The starting design is a 73-residue minibinder that lays two helices against fructosamine kinase from Brevibacterium. All structures and outcomes here come from a structural model, so they are plausible predictions that no experiment has checked.

Target sequence: MTYRKSASHVPDGFFATEAAGLRWLAETRTVPVVEVRAVHAHALDLERLTEVPPTPQAARTFGAGLAALHRAPCPPHGTLPPGVEQYFFGPLSEPLPIDTAISESMGEASAVRLASLARLLDPGIPALGAVIDRLAAGQFDDDAPPARLHGDLWAGNLLFTEAGGTLIDPAAIAGHPLVDLAMLSLFGAPHLQDILAAWEDAYGTAELGADWRERLGLHQLFGLAAHAVLFGGGYRESTARLAERYA

Starting binder: MSYKEKMLKTLLRALEYWQADGDYTHEDVLEILEALFRHYPEEIEKIKDDVEKLPNEEAIEKLKEMIKELLSQ

The two are predicted to dock like this:
Amino acid sequence: MTYRKSASHVPDGFFATEAAGLRWLAETRTVPVVEVRAVHAHALDLERLTEVPPTPQAARTFGAGLAALHRAPCPPHGTLPPGVEQYFFGPLSEPLPIDTAISESMGEASAVRLASLARLLDPGIPALGAVIDRLAAGQFDDDAPPARLHGDLWAGNLLFTEAGGTLIDPAAIAGHPLVDLAMLSLFGAPHLQDILAAWEDAYGTAELGADWRERLGLHQLFGLAAHAVLFGGGYRESTARLAERYA
Amino acid sequence: MSYKEKMLKTLLRALEYWQADGDYTHEDVLEILEALFRHYPEEIEKIKDDVEKLPNEEAIEKLKEMIKELLSQ
């Protein structure tokens, strides 16, 4: 059975880019990813998914699978899926203008993406600027290798089916593995603590340390800043408060 | 499905899961309130004081009722 995702007003290459991201994640064979059936200029034909209630066991299986995805071979930070020239993030009709850059430094690559959002916030957020400068200087770099990211992994893009926790609607890019956990933690997810515990068990703590949860906030800045650009209001204040922690 | 509709359905589902397993805090509830207020300030203003002051179980029911009302529009 097939589900058609379509829109009359999308940027050129939008659906081709989403398809490339889905295929890039799926080829690792680590976590369920919705299957691409066909790609059109203004539509994407996908496997039709049927949601089931999530269970703690399905959440733990997903957490372990996500850890395996993050351990799969991956090009340097900032690298886009094969054949992708333009990164799309945010609303389908008007994606946010996110710059990307390939780097051996997690912080340099992250700073480029976060700076794209910071430039759209008027007036600027001084603490966010300070964190961006520290990222660009490598002050948050660690030993974690780059990971294939979902890139937009909040609970709305995680669908539990009979096959388990299944990824949809990625903004795939190579980056720090905590980026996906940070996004998932931002607004809550079903059985989140089961997911995080299983992820930690499968990923290990050698590169990140046992205290890695304390750095989730650093990686949540992208999601909060994106929401501040899209929706303003209290998201801007939340972004500023979180940035102060890492400034 | 519009971004606002997807957001409302996702927040409703999160609230339902929190009620079922109890793994949440008052701050989590207030974050849902804040997200809704940013998008629906007039509607959320009507329930803001209640959500901020009620016990969490009652606050969640208020949020769920409001989300369902918004989805029906």
């Amino acid at each position: 059975m097939t589900y058609r995702k379509s829109a009359s007003h999308v940027p050129d290459g939008f659906f081709a880019t989403e398809a490339a991201g889905l295929r890039w994640l799926a080829e690792t064979r680590t976590v369920p990813v919705v299957e691409v059936r066909a790609v059109h200029a203004h539509a994407l034909d996908l496997e039709r998914l049927t949601e089931v209630p999530p269970t703690p066991q399905a959440a733990r299986t997903f957490g372990a699978g996500l850890a395996a995805l993050h351990r799969a071979p991956c090009p340097p930070h900032g690298t886009l899926p094969p054949g992708v020239e333009q990164y799309f993030f945010g609303p389908l009709s008007e994606p946010l203008p996110i710059d990307t850059a390939i780097s051996e430094s997690m912080g340099e690559a992250s700073a480029v993406r976060l700076a794209s959002l910071a430039r759209l916030l008027d007036p600027g957020i001084p603490a966010l600027g300070a964190v961006i400068d520290r990222l660009a200087a490598g002050q948050f770099d660690d030993d974690a290798p780059p990971a294939r990211l979902h890139g937009d992994l909040w609970a709305g893009n995680l669908l539990f089916t009979e096959a388990g926790g299944t990824l949809i609607d990625p903004a795939a890019i190579a980056g720090h593995p905590l980026v996906d956990l940070a996004m998932l933690s931002l607004f809550g997810a079903p059985h989140l603590q089961d997911i995080l515990a299983a992820w930690e068990d499968a990923y290990g703590t050698a590169e990140l340390g046992a205290d890695w949860r304390e750095r989730l906030g650093l990686h949540q800045l992208f999601g909060l800043a994106a929401h501040a650009v899209l929706f303003g209001g209290g998201y801007r204040e939340s972004t500023a408060r979180l940035a102060e922690r890492y400034a | 499905m519009s971004y606002k509709e997807k957001m409302l359905k996702t927040l409703l589902r999160a609230l339902e899961y929190w009620q079922a397993d109890g793994d949440y805090t008052h701050e989590d509830v207030l974050e849902i309130l804040e997200a809704l207020f940013r998008h629906y300030p007039e509607e959320i203003e009507k329930i803001k004081d209640d959500v901020e002051k009620l016990p969490n179980e009652e606050a969640i029911e208020k949020l769920k009722e409001m989300i369902k009302e918004l989805l029906s529009q």

Along binder helix 1, Tyr3 meets the target's His227 and Phe231, while Lys6 and Thr10 lie against its Trp154 and Gly156. Lys6 and Arg13 form salt bridges with target Asp169 and Glu51, respectively, and Tyr17 rests on target Pro54 and Pro190. From helix 2, Glu34, Arg38 and His39 face the target stretch between Phe231 and Ser238. Each step is compared with the baseline, the best design so far.

The first step, Y17E, reduces predicted binding. The helix 1 tyrosine covers target Pro54 and Pro190, whereas the glutamate variant cannot be placed reliably. Proline rings pair well with aromatic faces, and a charged carboxylate is probably a poor substitute.

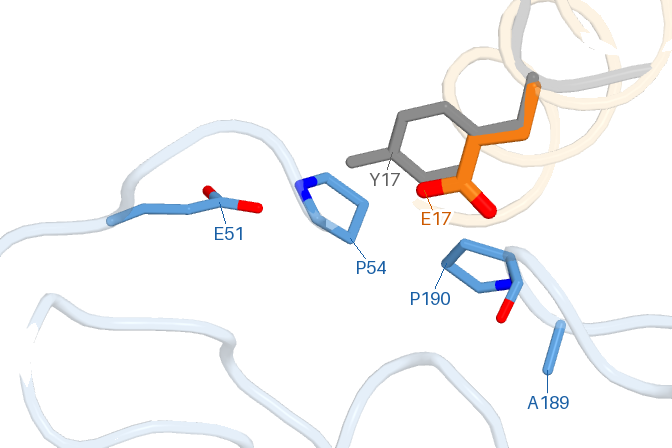
Y17E overlaid on the earlier pose, with the old side chain gray, the new one orange and target residues, including Pro54 and Pro190, blue. Here and below, any dashes link polar atoms that lie close in one sampled model; the description keeps to bonds found in a majority of the models.

E34P, in helix 2, is predicted to weaken binding. Glu34 hydrogen-bonds to target Ser238, and with proline the model finds no convincing arrangement of the complex. Proline lacks both the carboxylate and a backbone amide hydrogen, so it may also disturb the helix.

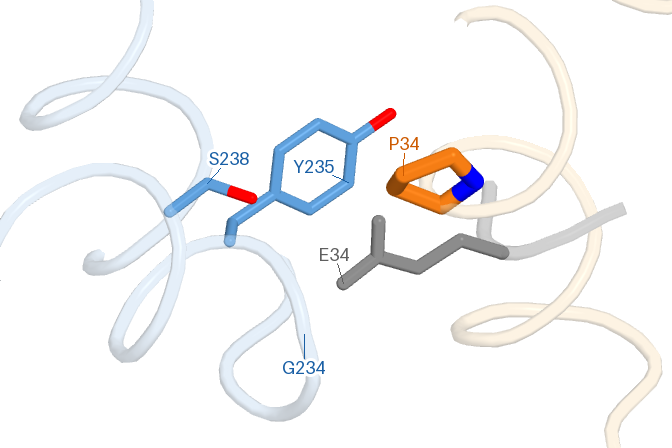
E34P beside target Gly234, Tyr235 and Ser238.

With R13Y+E34M, the design is less likely to bind, by the model. The pair removes the groups that bond to target Glu51 and Ser238, and the binder's placement becomes uncertain. Either loss could be responsible.

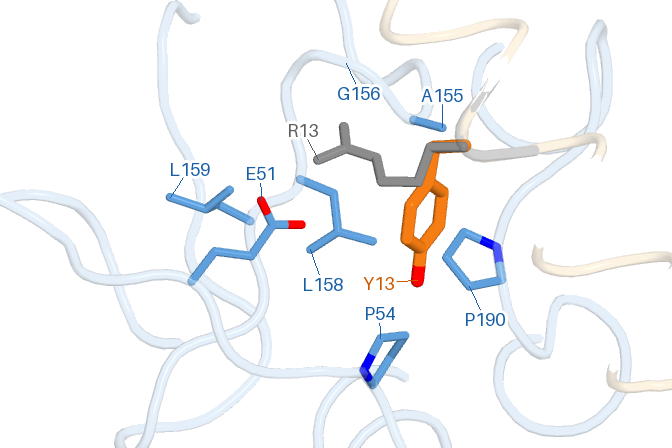
R13Y overlaid on the earlier pose, near target Glu51, Pro54 and Pro190.

R13K improves predicted binding and becomes the baseline. Lysine keeps arginine's packing and salt bridge with target Glu51, while binder Asp23, in a loop, gains a hydrogen bond to target His191. The smaller cation may let the binder settle better while preserving the charge pair.

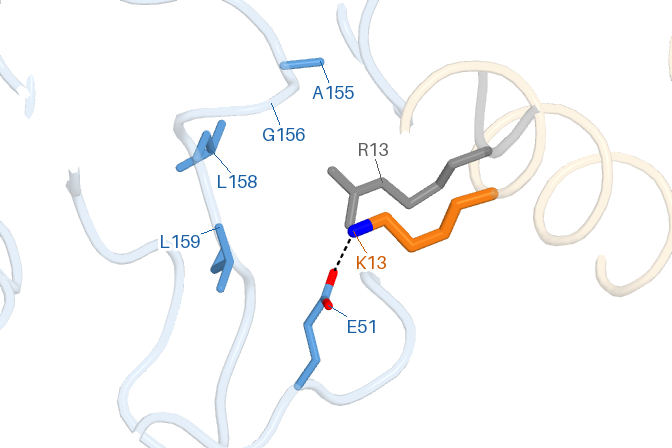
R13K with target Glu51, Ala155 and Gly156.

Predicted binding is stronger with H39M, which is carried forward. In helix 2, histidine touches target Phe231 and Tyr235; methionine here touches only Tyr235. The contacts alone do not explain the gain, though a flexible, nonpolar side chain plausibly suits this aromatic patch.

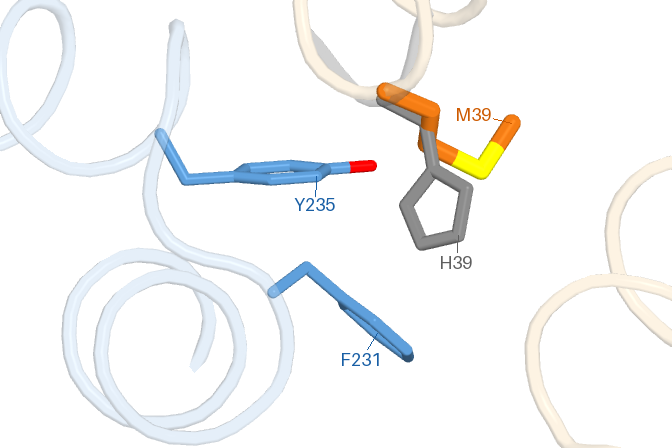
H39M next to target Phe231 and Tyr235.

R38F+M39A greatly reduces predicted binding. In the baseline, both residues lie against target Tyr235, and Arg38 also touches target Gly234 and hydrogen-bonds to Ser238. The variant has no dependable pose. Phenylalanine cannot make that bond and alanine offers little surface, but their effects cannot be separated.

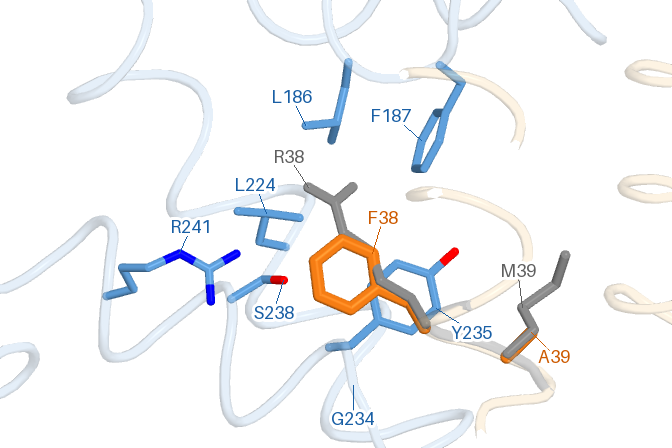
R38F+M39A overlaid on the earlier pose, near target Gly234, Tyr235, Ser238 and Arg241.

M7F, in helix 1, makes predicted binding much stronger and joins the baseline. Methionine contacts target Trp154 and Phe187, while phenylalanine in this model rests on Phe187. Elsewhere, binder Lys6 gains a hydrogen bond to the target's Gly156 backbone, and binder Ala14 and Met39 reach target Pro190 and Phe231, respectively. A rigid ring on this aromatic surface may seat both helices better.

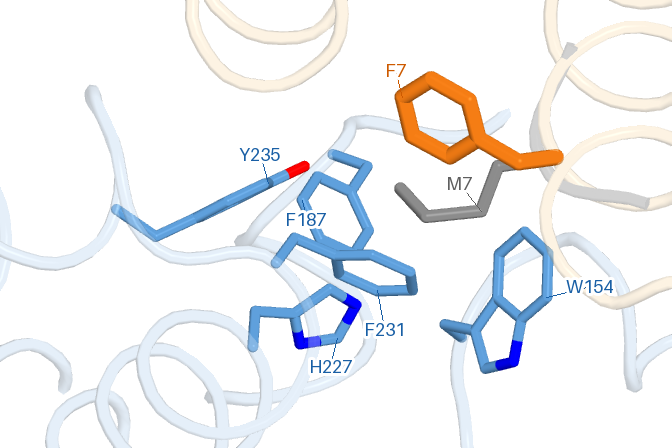
M7F among target Trp154, Phe187 and Phe231.

I32Y leaves the design far less likely to bind, by the model. Ile32, in helix 2, only grazes target Phe187, whereas tyrosine lies against target Gly188. The new contact does not account for the loss; perhaps the large ring fits poorly so near the target backbone.

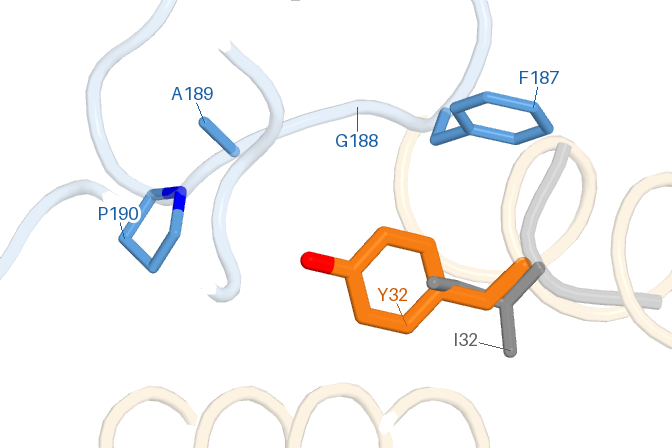
I32Y beside the target loop from Phe187 to Pro190.

Y3M is predicted to weaken binding sharply. Near the start of helix 1, tyrosine fits against target Trp154, His227 and Phe231 and hydrogen-bonds to the histidine. Methionine keeps Phe231 but otherwise turns to target Gly90, Pro91 and Leu230. These contacts apparently cannot replace those of the ring and its hydroxyl.

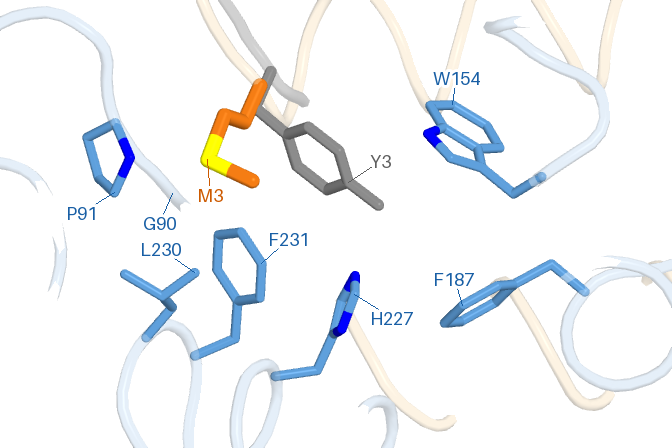
Y3M with target Pro91, Trp154, His227 and Phe231.

With A14I+R38N, predicted binding is improved, and both substitutions are kept. Ile14 offers a larger nonpolar side chain to target Pro190, which alanine already touches. Asn38 retains arginine's contacts with target Gly234 and Tyr235 and its hydrogen bond to Ser238, adding a backbone-to-backbone hydrogen bond with Gly234. It also removes a positive charge near target Arg241. Either substitution, or both, may supply the gain.

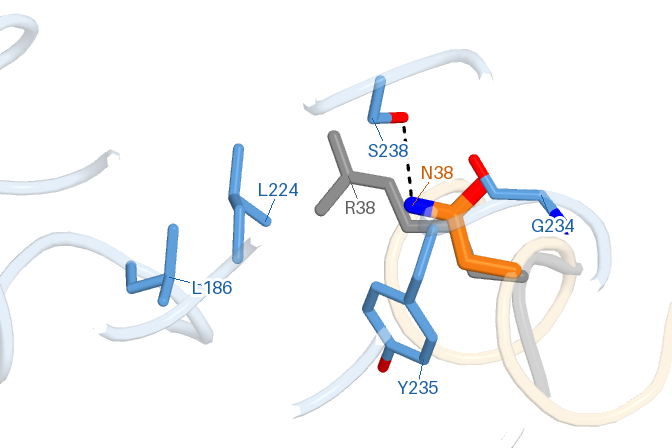
R38N facing target Gly234, Tyr235 and Ser238.

Y17W leaves predicted binding essentially unchanged, so the baseline keeps tyrosine. Both rings cover target Pro53, Pro54 and Pro190, and tryptophan also reaches Glu51. Tyrosine seems to provide as much aromatic surface as these prolines can use.

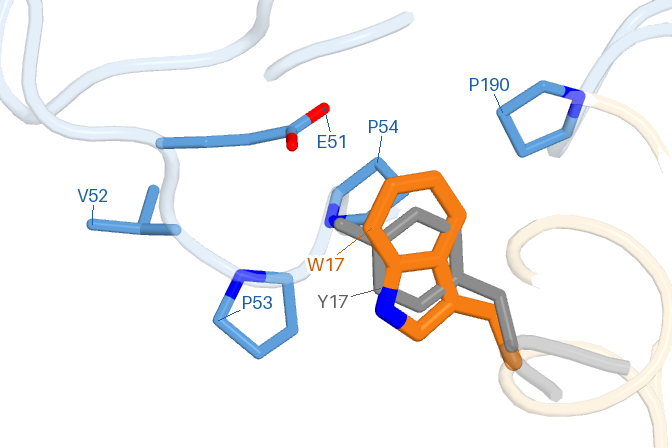
Y17W among target Glu51, Pro53, Pro54 and Pro190.

Predicted binding is weaker with D21N. Asp21, late in helix 1, hydrogen-bonds to target His191. Asparagine makes no lasting contact, and binder Asp23 also stops packing against that histidine. Since the two side chains are similar in size, the negative charge probably matters.

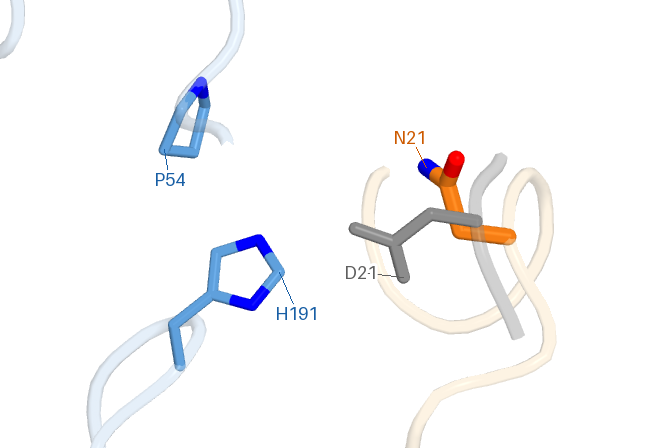
D21N near target Pro54 and His191.

L11V+K13W reduces predicted binding by a wide margin. In helix 1, Leu11 brushes target Phe187, while valine has no consistent partner. Trp13 trades the salt bridge with target Glu51 for contact with Pro54 and Pro190. Binder Glu34 gains a hydrogen bond to target Ser238, but Asp21 and Asp23 lose contacts with target His191. The missing charge pair is a plausible cause, although this step does not isolate it.

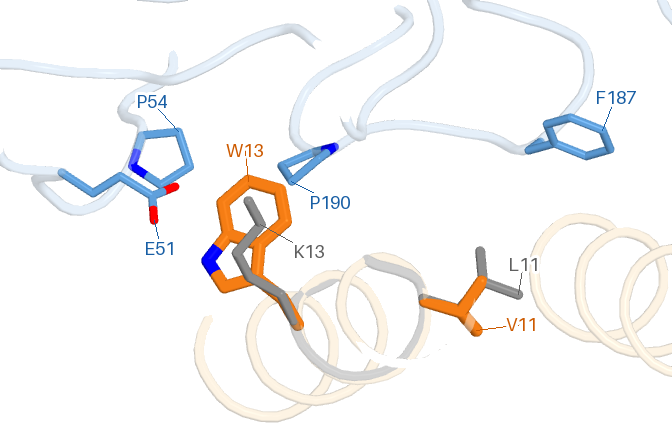
L11V+K13W with target Glu51, Pro54, Phe187 and Pro190.

By the model, K6H+D23Y makes binding less likely. His6 stays against target Trp154 and Gly156 and bonds to the latter's backbone, but lacks lysine's hydrogen bond to Asn157 and salt bridge with Asp169. Tyr23 still touches target His191 without aspartate's hydrogen bond. Together, these polar losses seem to outweigh any relief from removing a negative charge near target Asp194.

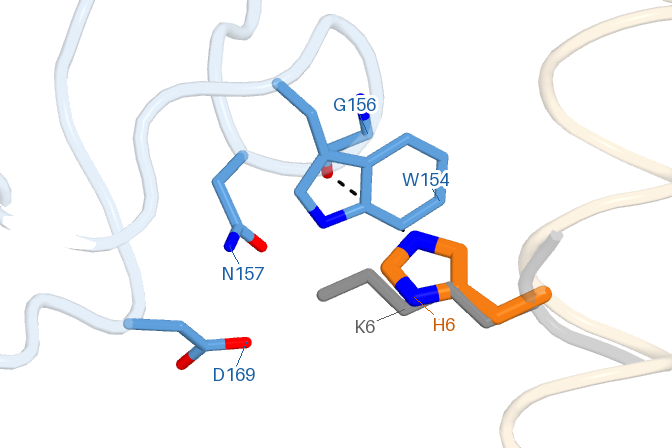
K6H beside target Trp154, Gly156, Asn157 and Asp169.

K6V+Y17I gives far weaker predicted binding. Val6 holds none of lysine's target contacts, and Ile17 touches target Ala189 in place of the prolines. Binder Lys13 loses its packing against target Glu51, and Asp21 and Asp23 lose contacts with target His191. Shortening two side chains at once may unseat much of helix 1.

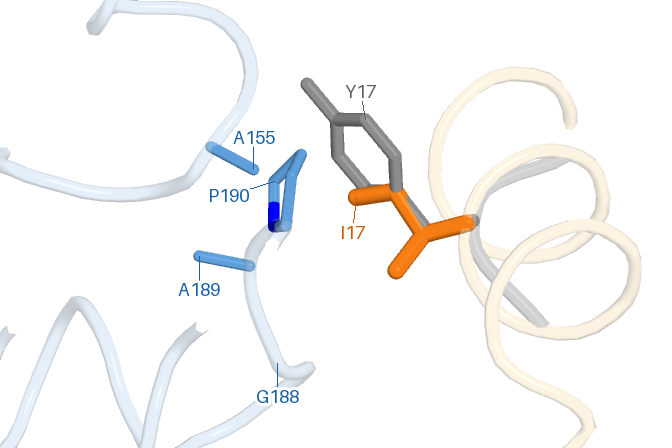
Y17I with the earlier binder overlaid on the new pose, near target Ala189 and Pro190.

The best design overall carries M7F+R13K+A14I+R38N+H39M, and its predicted binding is much stronger than that of the start. Its interface is modelled with confidence. In it, binder Phe7 touches both Trp154 and Phe187 of the target, and binder Glu34 forms a salt bridge with target Arg241.

Final binder: MSYKEKFLKTLLKILEYWQADGDYTHEDVLEILEALFNMYPEEIEKIKDDVEKLPNEEAIEKLKEMIKELLSQ

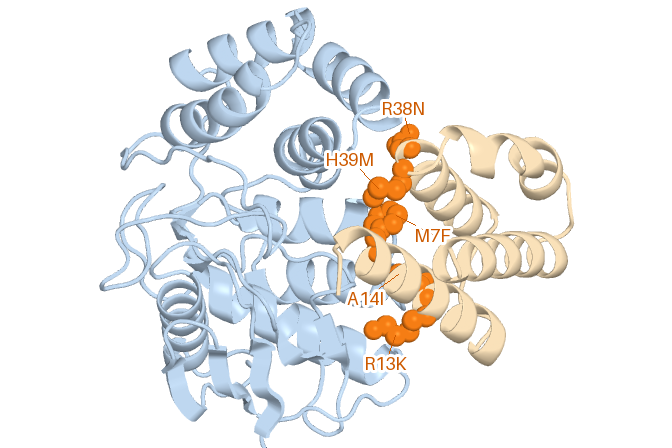
The final complex, with the target pale blue, the binder pale orange and side chains that differ from the start as orange spheres.

Against this target, the predictions favor a first helix with aromatic anchors: tyrosine at position 3 for target His227 and its neighboring rings, phenylalanine at 7 for Trp154 and Phe187, and tyrosine or tryptophan at 17 for the prolines. Charged residues complete that face, with lysine at 6 for target Asp169, lysine at 13 for Glu51, and aspartates at 21 and loop position 23 for His191. On helix 2, they favor glutamate at 34, a polar residue such as asparagine at 38 for target Ser238, and methionine at 39 against Phe231 and Tyr235. Isoleucine at 14 fits beside target Pro190, though the preferences at 6, 14, 23 and 38 rest on paired substitutions.

The predictions argue against proline at 34, tyrosine at 32, replacing the aromatic anchors with non-aromatic side chains, and giving up salt bridges or hydrogen bonds for nonpolar contact alone.